Mutating an antibody against a type-4 uracil-DNA glycosylase

The surface covered by this antibody was a patchwork of helices and loops, rich in arginine and other polar residues. It belonged to a type-4 uracil-DNA glycosylase, an enzyme that removes uracil from DNA. All structures and binding changes described here were computed, and none was observed in an experiment.

Target sequence: MPSLLLPGLKECQRCHLYQGATQVVPGDGTVLSSIVFVGEGPGREEDEQGKPFVGRAGQLLNKILADIGVQRQRIYITNTVKCRPPNNRTPFPKELEACSYWLDKELNLIRPKVVVALGSTAFSYFGGRNITRCRGQQIRIKDFILIPTFHPAYLLRNRRSAIYYKVVADILRAFKIIGDVAYDC

Starting antibody variable domains: VH: QVQLQQSGPGLVKPSQTLSLTCGISGDSISSTDVMWNWLRQSPSRGLEWLGRTYYAKTWFNDYAVSMKSRITINPDTSRNQFSLQLNSVTPEDTAVYYCARLTQDYDEDGPIGFDVWGRGTLVTVSS VL: QSVLTQPPSASGTPGQRVTISCSGSSSNIGDHPVNWYQQVPGKPPKLLIYYDDERPSGVSDRFSGSKSGTSASLAISGLQSEDEADYYCEAADNSLGYGVFGGGTKLTVL

The two are predicted to dock like this:
């Protein structure tokens, strides 16, 4: 269990987000994964279920993974903040800074070859700006390659097929780097 | 039919506290799908967000960085209303003040926009 | 002073199509949905467009929004005298965590 590998996470009070959350939402998946997906934070369904990316945006991410032949259970997925921001507001910079402690620990424990940053908030954790210009780039970050792309929630609002396939291509590129490809049988 | 009814004095002397109240009808101040905001509008500064209050298991407040040292927004659940207090006002605080509801899109997991507004209250800060 | 830049004025004649621009940066328009508000003189603002291009119930389909990169645009087709108003764009900003407004555009119908 990812939560058993991060002592103190479930009791975390490093910022005020815990006050509005139902529970802490730990990262989910195998800690042996070569790929880590990082989103912004829990939404309503994630907060209620205690699992990341299980709401509508998470279901769309599952569809994208299925389109490239990857089962979600084969990746590790997490967020920059582990508590749902009250009323789904964007996390404030101080909340992101406080909660970065846990993402630092996840990345040091997993030591992925590739990290996919889903959206601008996740990209900013790695020092990135301008997700629109940078999406799909392969950015060397010390011990891994970072690939920024749009958050799946953006696709829910922007149903254009071109944007969808750009995100699919970005994610597929991440798996090509680690040798896990959609074309595995 | 959600409506916001603003009240409060239209004239405040410099260095005093500006106080306004916004009453809510057709919705609950404790609704978890909305945030309750104060904004203002002046010719020199345009439309400017000041802060908000909202309920999510407990009460939260967020304030504009520029206002943070002077502003307080309080909910009053018994009266279904929320207030604005702005301390140490100067003539630069002269503006039309609005309360507004910020609605969240439950399915899109984020704010839609300021969908209901009060009529506005002109507050003049003058000696 | 506005983080989001709009032209201070725009004009058109009845029946024409007018566009109003809103320029921002990667930290606001580039990363966040854009909303538009219409303000008739003497009245509060009214939500006109949200999430870049969605219309609330009761807003005419003559109003449309779009976004490209760090710029957004409001288009008004079939311009009518009732469209004479101030128009504001709004988007969240990464450094603040809350929405900022453009300086507004006064639309005059000639």
């Amino acid at each position: 269990m990812p939560s058993l590998l991060l002592p103190g996470l479930k009791e975390c009070q490093r910022c005020h987000l815990y006050q509005g959350a139902t529970q802490v939402v730990p990262g989910d998946g195998t800690v042996l994964s070569s790929i880590v997906f990082v989103g912004e934070g829990p939404g309503r369904e994630e907060d209620e279920q205690g699992k990341p990316f299980v709401g509508r945006a998470g279901q769309l991410l599952n569809k994208i993974l299925a389109d490239i032949g990857v089962q979600r259970q084969r990746i590790y997925i997490t967020n920059t903040v582990k508590c749902r921001p009250p009323n789904n507001r964007t996390p404030f910079p101080k909340e992101l800074e406080a909660c970065s402690y846990w993402l630092d620990k996840e990345l040091n424990l997993i030591r992925p070859k590739v990290v996919v940053a889903l959206g601008s908030t996740a990209f900013s954790y790695f020092g990135g700006r301008n997700i629109t210009r940078c999406r799909g780039q392969q950015i060397r970050i010390k011990d891994f390659i970072l690939i920024p792309t749009f958050h799946p929630a953006y696709l829910l609002r922007n149903r254009r097929s071109a944007i969808y396939y750009k995100v699919v291509a970005d994610i597929l590129r991440a798996f090509k780097i680690i040798g896990d490809v959609a074309y595995d049988c | 039919q959600v409506q916001l009814q603003q009240s409060g004095p239209g004239l405040v002397k410099p260095s005093q506290t500006l106080s306004l109240t916004c009453g809510i009808s057709g919705d609950s101040i404790s609704s978890t799908d909305v945030m309750w905001n104060w904004l203002r509008q002046s010719p020199s500064r345009g439309l400017e967000w000041l802060g908000r209050t909202y309920y999510a298991k407990t009460w939260f407040n967020d304030y504009a960085v520029s206002m943070k040292s002077r502003i307080t927004i309080n909910p009053d659940t018994s009266r279904n209303q929320f207030s604005l207090q702005l301390n140490s006002v100067t003539p630069e605080d002269t503006a039309v003040y609005y309360c507004a509801r910020l609605t969240q899109d439950y399915d899109e997991d984020g704010p839609i926009g300021f969908d209901v507004w009060g009529r506005g209250t002109l507050v003049t800060v003058s000696s | 002073q506005s983080v989001l830049t709009q032209p201070p004025s725009a004009s058109g004649t009845p029946g024409q199509r007018v566009t109003i621009s809103c320029s921002g940066s990667s930290s606001n328009i580039g990363d966040h949905p854009v909303n538009w508000y219409q303000q008739v003189p003497g009245k509060p603002p009214k939500l006109l467009i949200y999430y870049d291009d969605e219309r609330p119930s009761g807003v005419s389909d003559r109003f449309s929004g779009s976004k490209s990169g760090t710029s957004a645009s409001l288009a008004i087709s079939g311009l009518q005298s009732e469209d004479e108003a101030d128009y504001y764009c709004e988007a969240a900003d990464n450094s603040l965590g809350y929405g900022v407004f453009g300086g507004g555009t006064k639309l005059t119908v000639l």

Residues are numbered sequentially along each chain, not by an antibody numbering scheme. Each trial was built on the best design so far, called the baseline, and compared with it.

In the first trial, heavy-chain T32→I/F60→K/Y106→F appeared, by prediction, to impair binding severely. T32 in CDR-H1 had grazed target N87, F60 in CDR-H2 had rested on target Q19, G20 and P86, and Y106 in CDR-H3 had lain against target R44. The variant could not be placed reliably on the target. It had given up hydroxyl groups and swapped an aromatic ring for a charge, but the cost could not be assigned to any one mutation. The starting design remained the baseline.

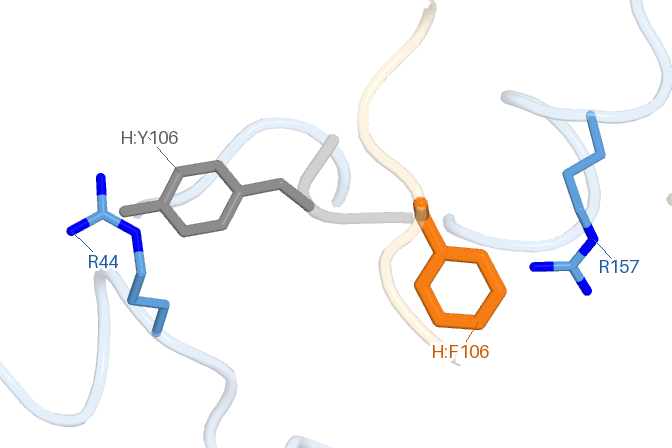
Heavy-chain Y106→F near target R44 and R157, with the variant laid onto the earlier pose; in all close-ups the old side chain is gray, the new one orange and the target blue. Throughout, dashed lines are the polar contacts of just the one model drawn; the text follows the consensus of the predictions, so the two can differ.

In terms of predicted binding, heavy-chain K57→I was a large step backward and was discarded. This CDR-H2 lysine had lain along target G20, A21 and T22, whereas the isoleucine variant had no dependable binding position. A short, branched side chain may have been unable to follow that loop as the flexible lysine did.

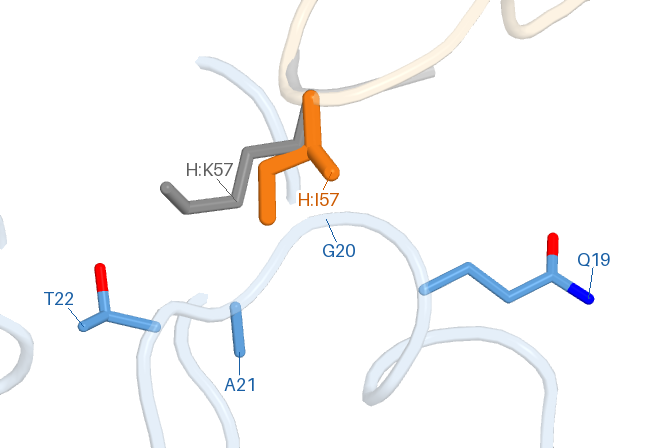
Heavy-chain K57→I, laid onto the earlier pose, beside target Q19, G20, A21 and T22.

The antibody bearing light-chain N94→S was expected to stick about as well as the baseline. In CDR-L3, the asparagine had only brushed target P93, and the serine just as lightly touched target T90, P93, S120 and T121. One glancing polar residue had replaced another, and N94 stayed.

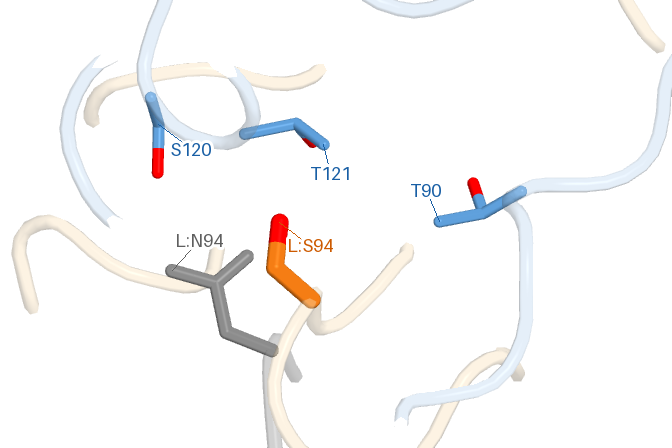
Light-chain N94→S near target T90, S120 and T121.

Upon heavy-chain F60→W, the complex was predicted to form more readily. The tryptophan kept the phenylalanine's contacts with target Q19, G20 and P86 and also reached target H16. Its larger ring system probably covered more of this patch while preserving the aromatic packing against proline. W60 entered the baseline.

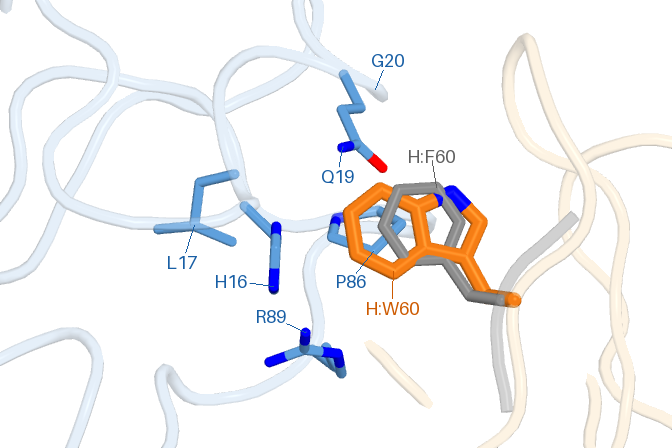
Heavy-chain F60→W among target H16, L17, Q19, G20, P86 and R89.

Light-chain Y51→H appeared to have little effect on computed binding and was not kept. The CDR-L2 tyrosine had leaned on target R157, while the smaller histidine made no lasting contact. Aromatic rings often pair well with arginine, but this pairing seemed to contribute little.

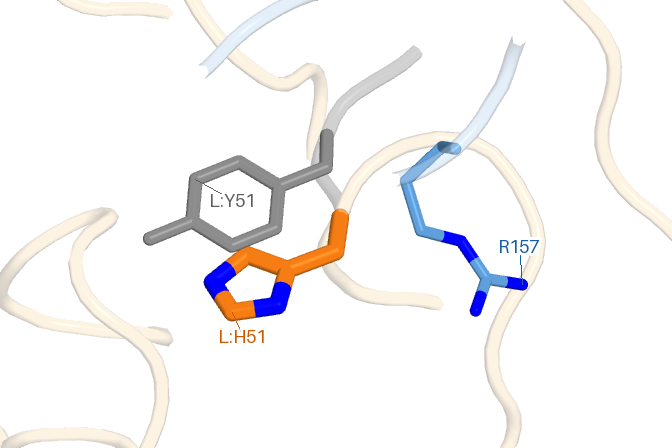
Light-chain Y51→H beside target R157.

Heavy-chain D107→T was neither a gain nor a loss in modelled binding. The CDR-H3 aspartate had formed a salt bridge with target R56, which the neutral threonine hardly reached. Water competes for exposed charges, which might explain why the bridge was dispensable. The baseline retained D107.

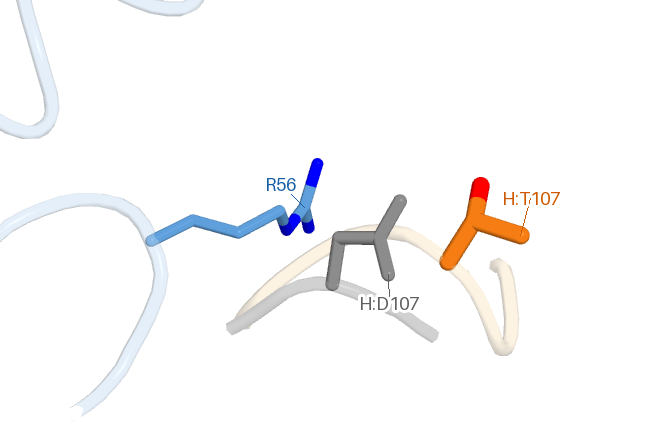
Heavy-chain D107→T beside target R56.

With light-chain Y51→I, the antibody was predicted to hold the target about as well as the baseline did. Isoleucine packed against target R157 as tyrosine had, and elsewhere heavy-chain D109 came near the similarly charged target E45. Together with the histidine result, this suggested a tolerant position. Y51 was left in place.

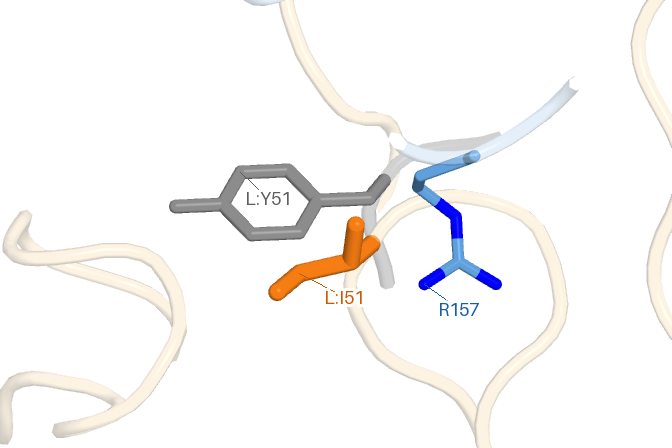
Light-chain Y51→I beside target R157.

After heavy-chain M35→I, the complex was expected to form far less readily, so the mutation was dropped. The CDR-H1 methionine had nestled against target N87 and R89, and without it the antibody's placement became uncertain. Both side chains are hydrophobic, so shape was the likelier cause: methionine is long and pliable, while isoleucine branches next to the backbone.

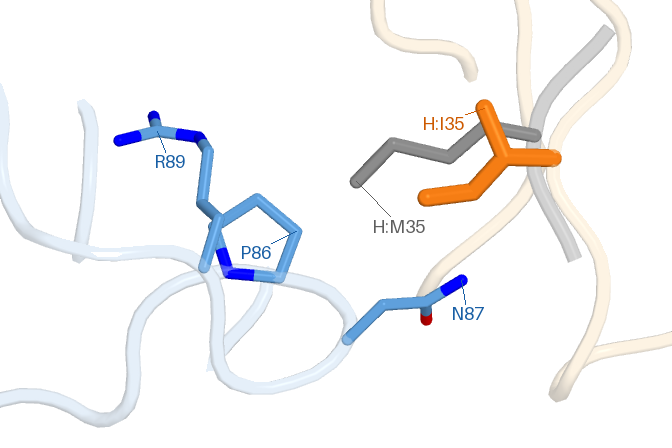
Heavy-chain M35→I near target P86, N87 and R89.

Heavy-chain Y54→D appeared to weaken predicted binding sharply and was also set aside. This CDR-H2 tyrosine had packed against target P86 and hydrogen-bonded to target R89. No trustworthy arrangement emerged for the variant. Although an acid might seem a natural partner for arginine, aspartate probably lacked both the reach and the broad face of the ring.

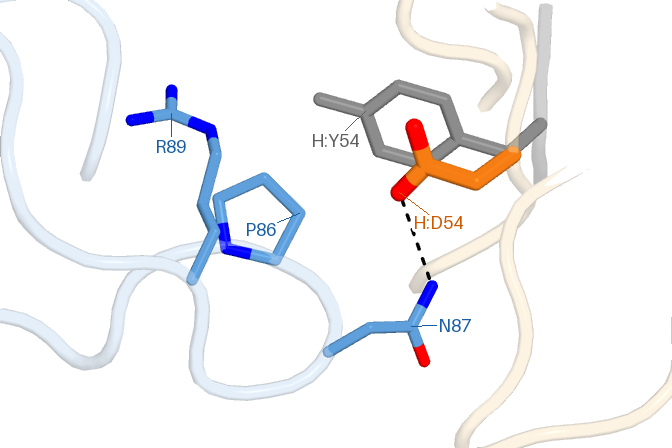
Heavy-chain Y54→D near target P86, N87 and R89.

The next trial combined heavy-chain Q104→D/I112→S with light-chain G97→S and was a long step back in computed binding. In CDR-H3, Q104 had packed against target N87 and N88, which the shorter aspartate only skimmed, and neither residue at 112 held a steady target contact. In CDR-L3, the glycine had grazed target F92, while the serine packed against it and hydrogen-bonded to the backbone of target P91. The weaker packing at 104 or altered loop shapes may have outweighed those gains, but no mutation was tested alone. None was kept.

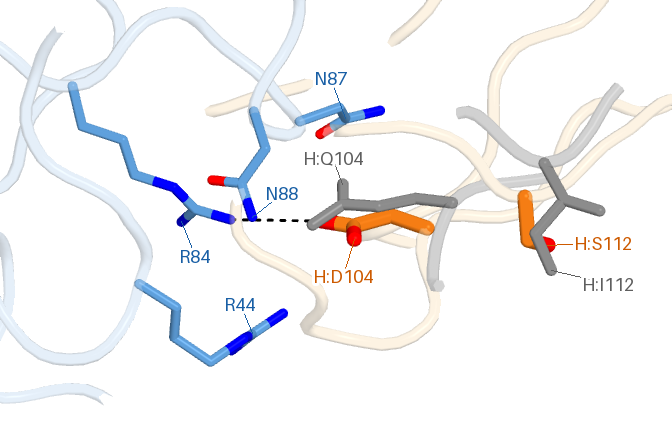
Heavy-chain Q104→D/I112→S with target R44, R84, N87 and N88.

The antibody carrying light-chain P33→L was modelled as sticking about as well as the baseline. The CDR-L1 proline had no persistent target contact, and the longer leucine only just reached target R157. That was apparently too little packing to matter, and P33 remained.

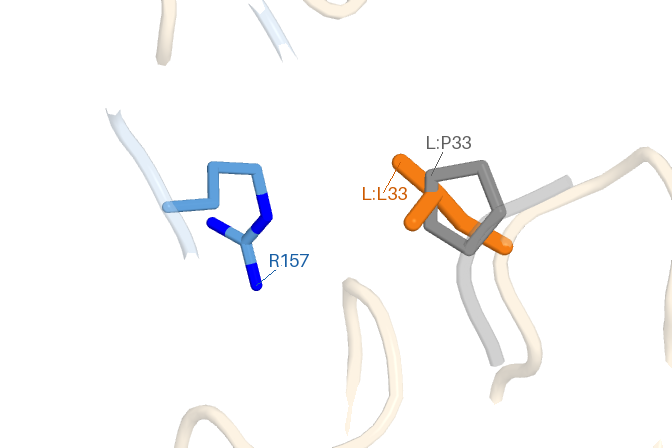
Light-chain P33→L near target R157.

Upon light-chain N94→T, the complex was predicted to form about as readily as before. A faint contact with target P93 gave way to an equally faint one with target S120. As with serine, a small polar side chain seemed to find little to grip here, and the baseline was unchanged.

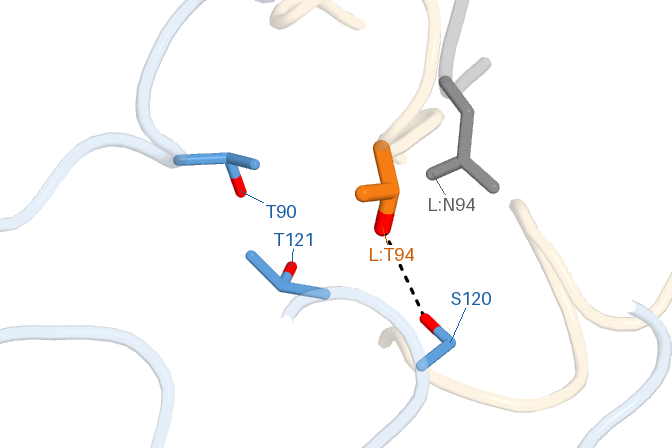
Light-chain N94→T near target T90, S120 and T121.

Heavy-chain K57→Y appeared to impair modelled binding greatly and was rejected. The lysine's packing along target G20, A21 and T22 gave way to a complex with no well-defined geometry. Since both a branched aliphatic residue and an aromatic one had fared badly, the site probably favored lysine's slender shape, its positive charge, or both.

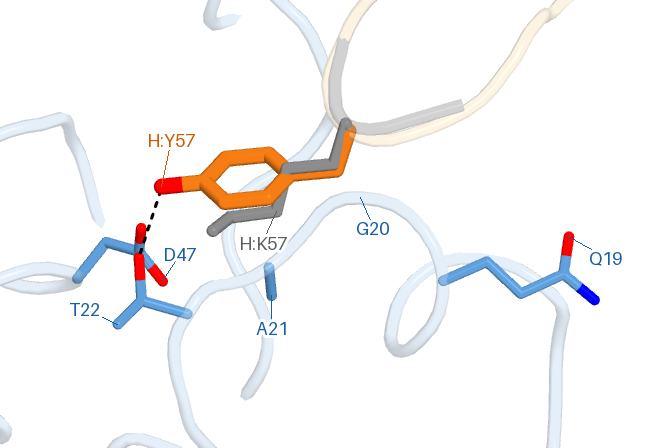
Heavy-chain K57→Y near target Q19, G20, A21, T22 and D47.

In predicted binding, heavy-chain Q104→E/E108→P with light-chain E54→Q was an improvement over the baseline. In CDR-H3, E108 had sat near target E45 and E46, acid against acid, whereas the proline packed against target R56 and L156. Heavy-chain E104 only brushed target N87, giving up the glutamine's closer packing on N87 and N88. In CDR-L2, light-chain Q54 lightly touched target N158 as well as R157, which the glutamate had grazed. Elsewhere, new hydrogen bonds linked the backbone of heavy-chain G110 to target R157, and the backbones of light-chain S26 and G30 to those of target N130 and T132, respectively. Relief of repulsion and a stiffer CDR-H3 were plausible causes, although no single mutation could be credited. All three joined the baseline.

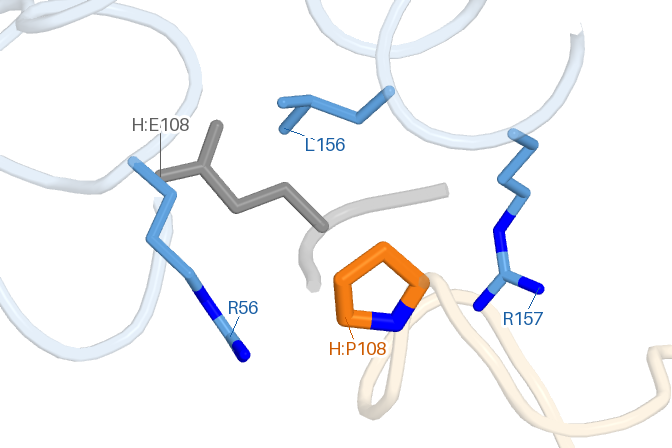
Heavy-chain E108→P with target R56, L156 and R157, the old antibody laid onto the new pose.

The antibody bearing light-chain A92→L was expected to stick better than the baseline. The CDR-L3 alanine had made no steady contact, but leucine reached target T90 and packed against it. Heavy-chain Y54 also gained packing on the neighboring target R89. The added hydrophobic bulk probably filled a gap beside this loop, and L92 was carried forward.

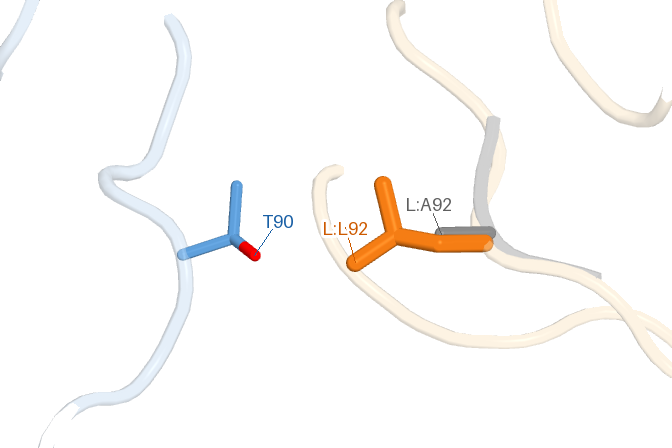
Light-chain A92→L beside target T90.

Upon heavy-chain D33→Y, the complex was computed to form less readily. The CDR-H1 aspartate had made a salt bridge with target R44, while the tyrosine merely grazed target R44, R84 and N87. Heavy-chain Y54 lost its packing on target R89, and a new hydrogen bond from heavy-chain K57 to the backbone of target A21 apparently did not compensate. A small acid seemed to suit this basic spot better than a bulky ring, and D33 stayed.

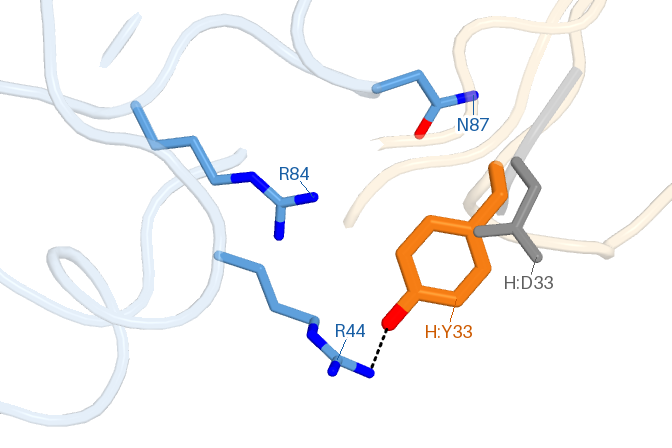
Heavy-chain D33→Y near target R44, R84 and N87.

The best design overall carried heavy-chain F60→W/Q104→E/E108→P and light-chain E54→Q/A92→L. It was predicted to bind far better than the starting antibody, with a confidently modelled interface.

Final sequence: VH: QVQLQQSGPGLVKPSQTLSLTCGISGDSISSTDVMWNWLRQSPSRGLEWLGRTYYAKTWWNDYAVSMKSRITINPDTSRNQFSLQLNSVTPEDTAVYYCARLTEDYDPDGPIGFDVWGRGTLVTVSS VL: QSVLTQPPSASGTPGQRVTISCSGSSSNIGDHPVNWYQQVPGKPPKLLIYYDDQRPSGVSDRFSGSKSGTSASLAISGLQSEDEADYYCEALDNSLGYGVFGGGTKLTVL

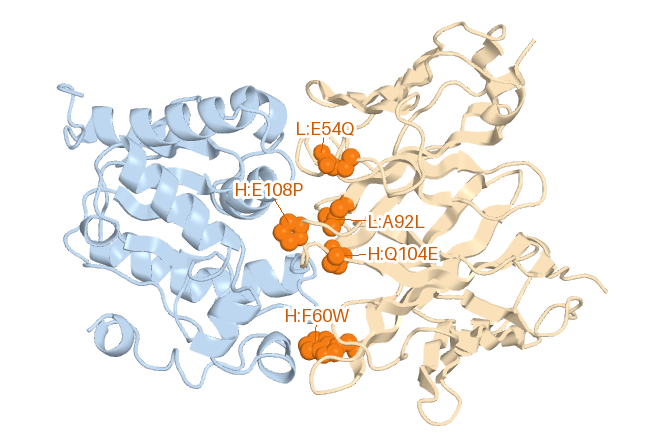
The whole final complex, with the target pale blue, the antibody pale orange and the side chains that differ from the start shown as orange spheres.

Taken together, the predictions favored close packing on the target loop from P86 to T90 and the nearby stretch from H16 to T22. On the heavy chain, that meant a flexible methionine at 35, a tyrosine at 54 for both packing and hydrogen bonding, a slender lysine at 57 and a large aromatic at 60. An acid was preferred at heavy-chain 33, facing target R44, and leucine at light-chain 92, facing target T90. Proline at heavy-chain 108, glutamate at heavy-chain 104 and glutamine at light-chain 54 were supported only as a set. The final model also showed CDR-H3 gripping target R157 and CDR-L1 hydrogen-bonding along target R129 to T132.

The predictions argued against isoleucine at heavy-chain 35 or 57, tyrosine at heavy-chain 33 or 57, aspartate at heavy-chain 54 and, more tentatively, acids near target E45 and E46. The substitutions tried at light-chain 33, 51 and 94 and heavy-chain 107 made little difference. On this arginine-rich surface, negative charge alone was not enough, and the favored side chains also had the length and shape to fit their partners.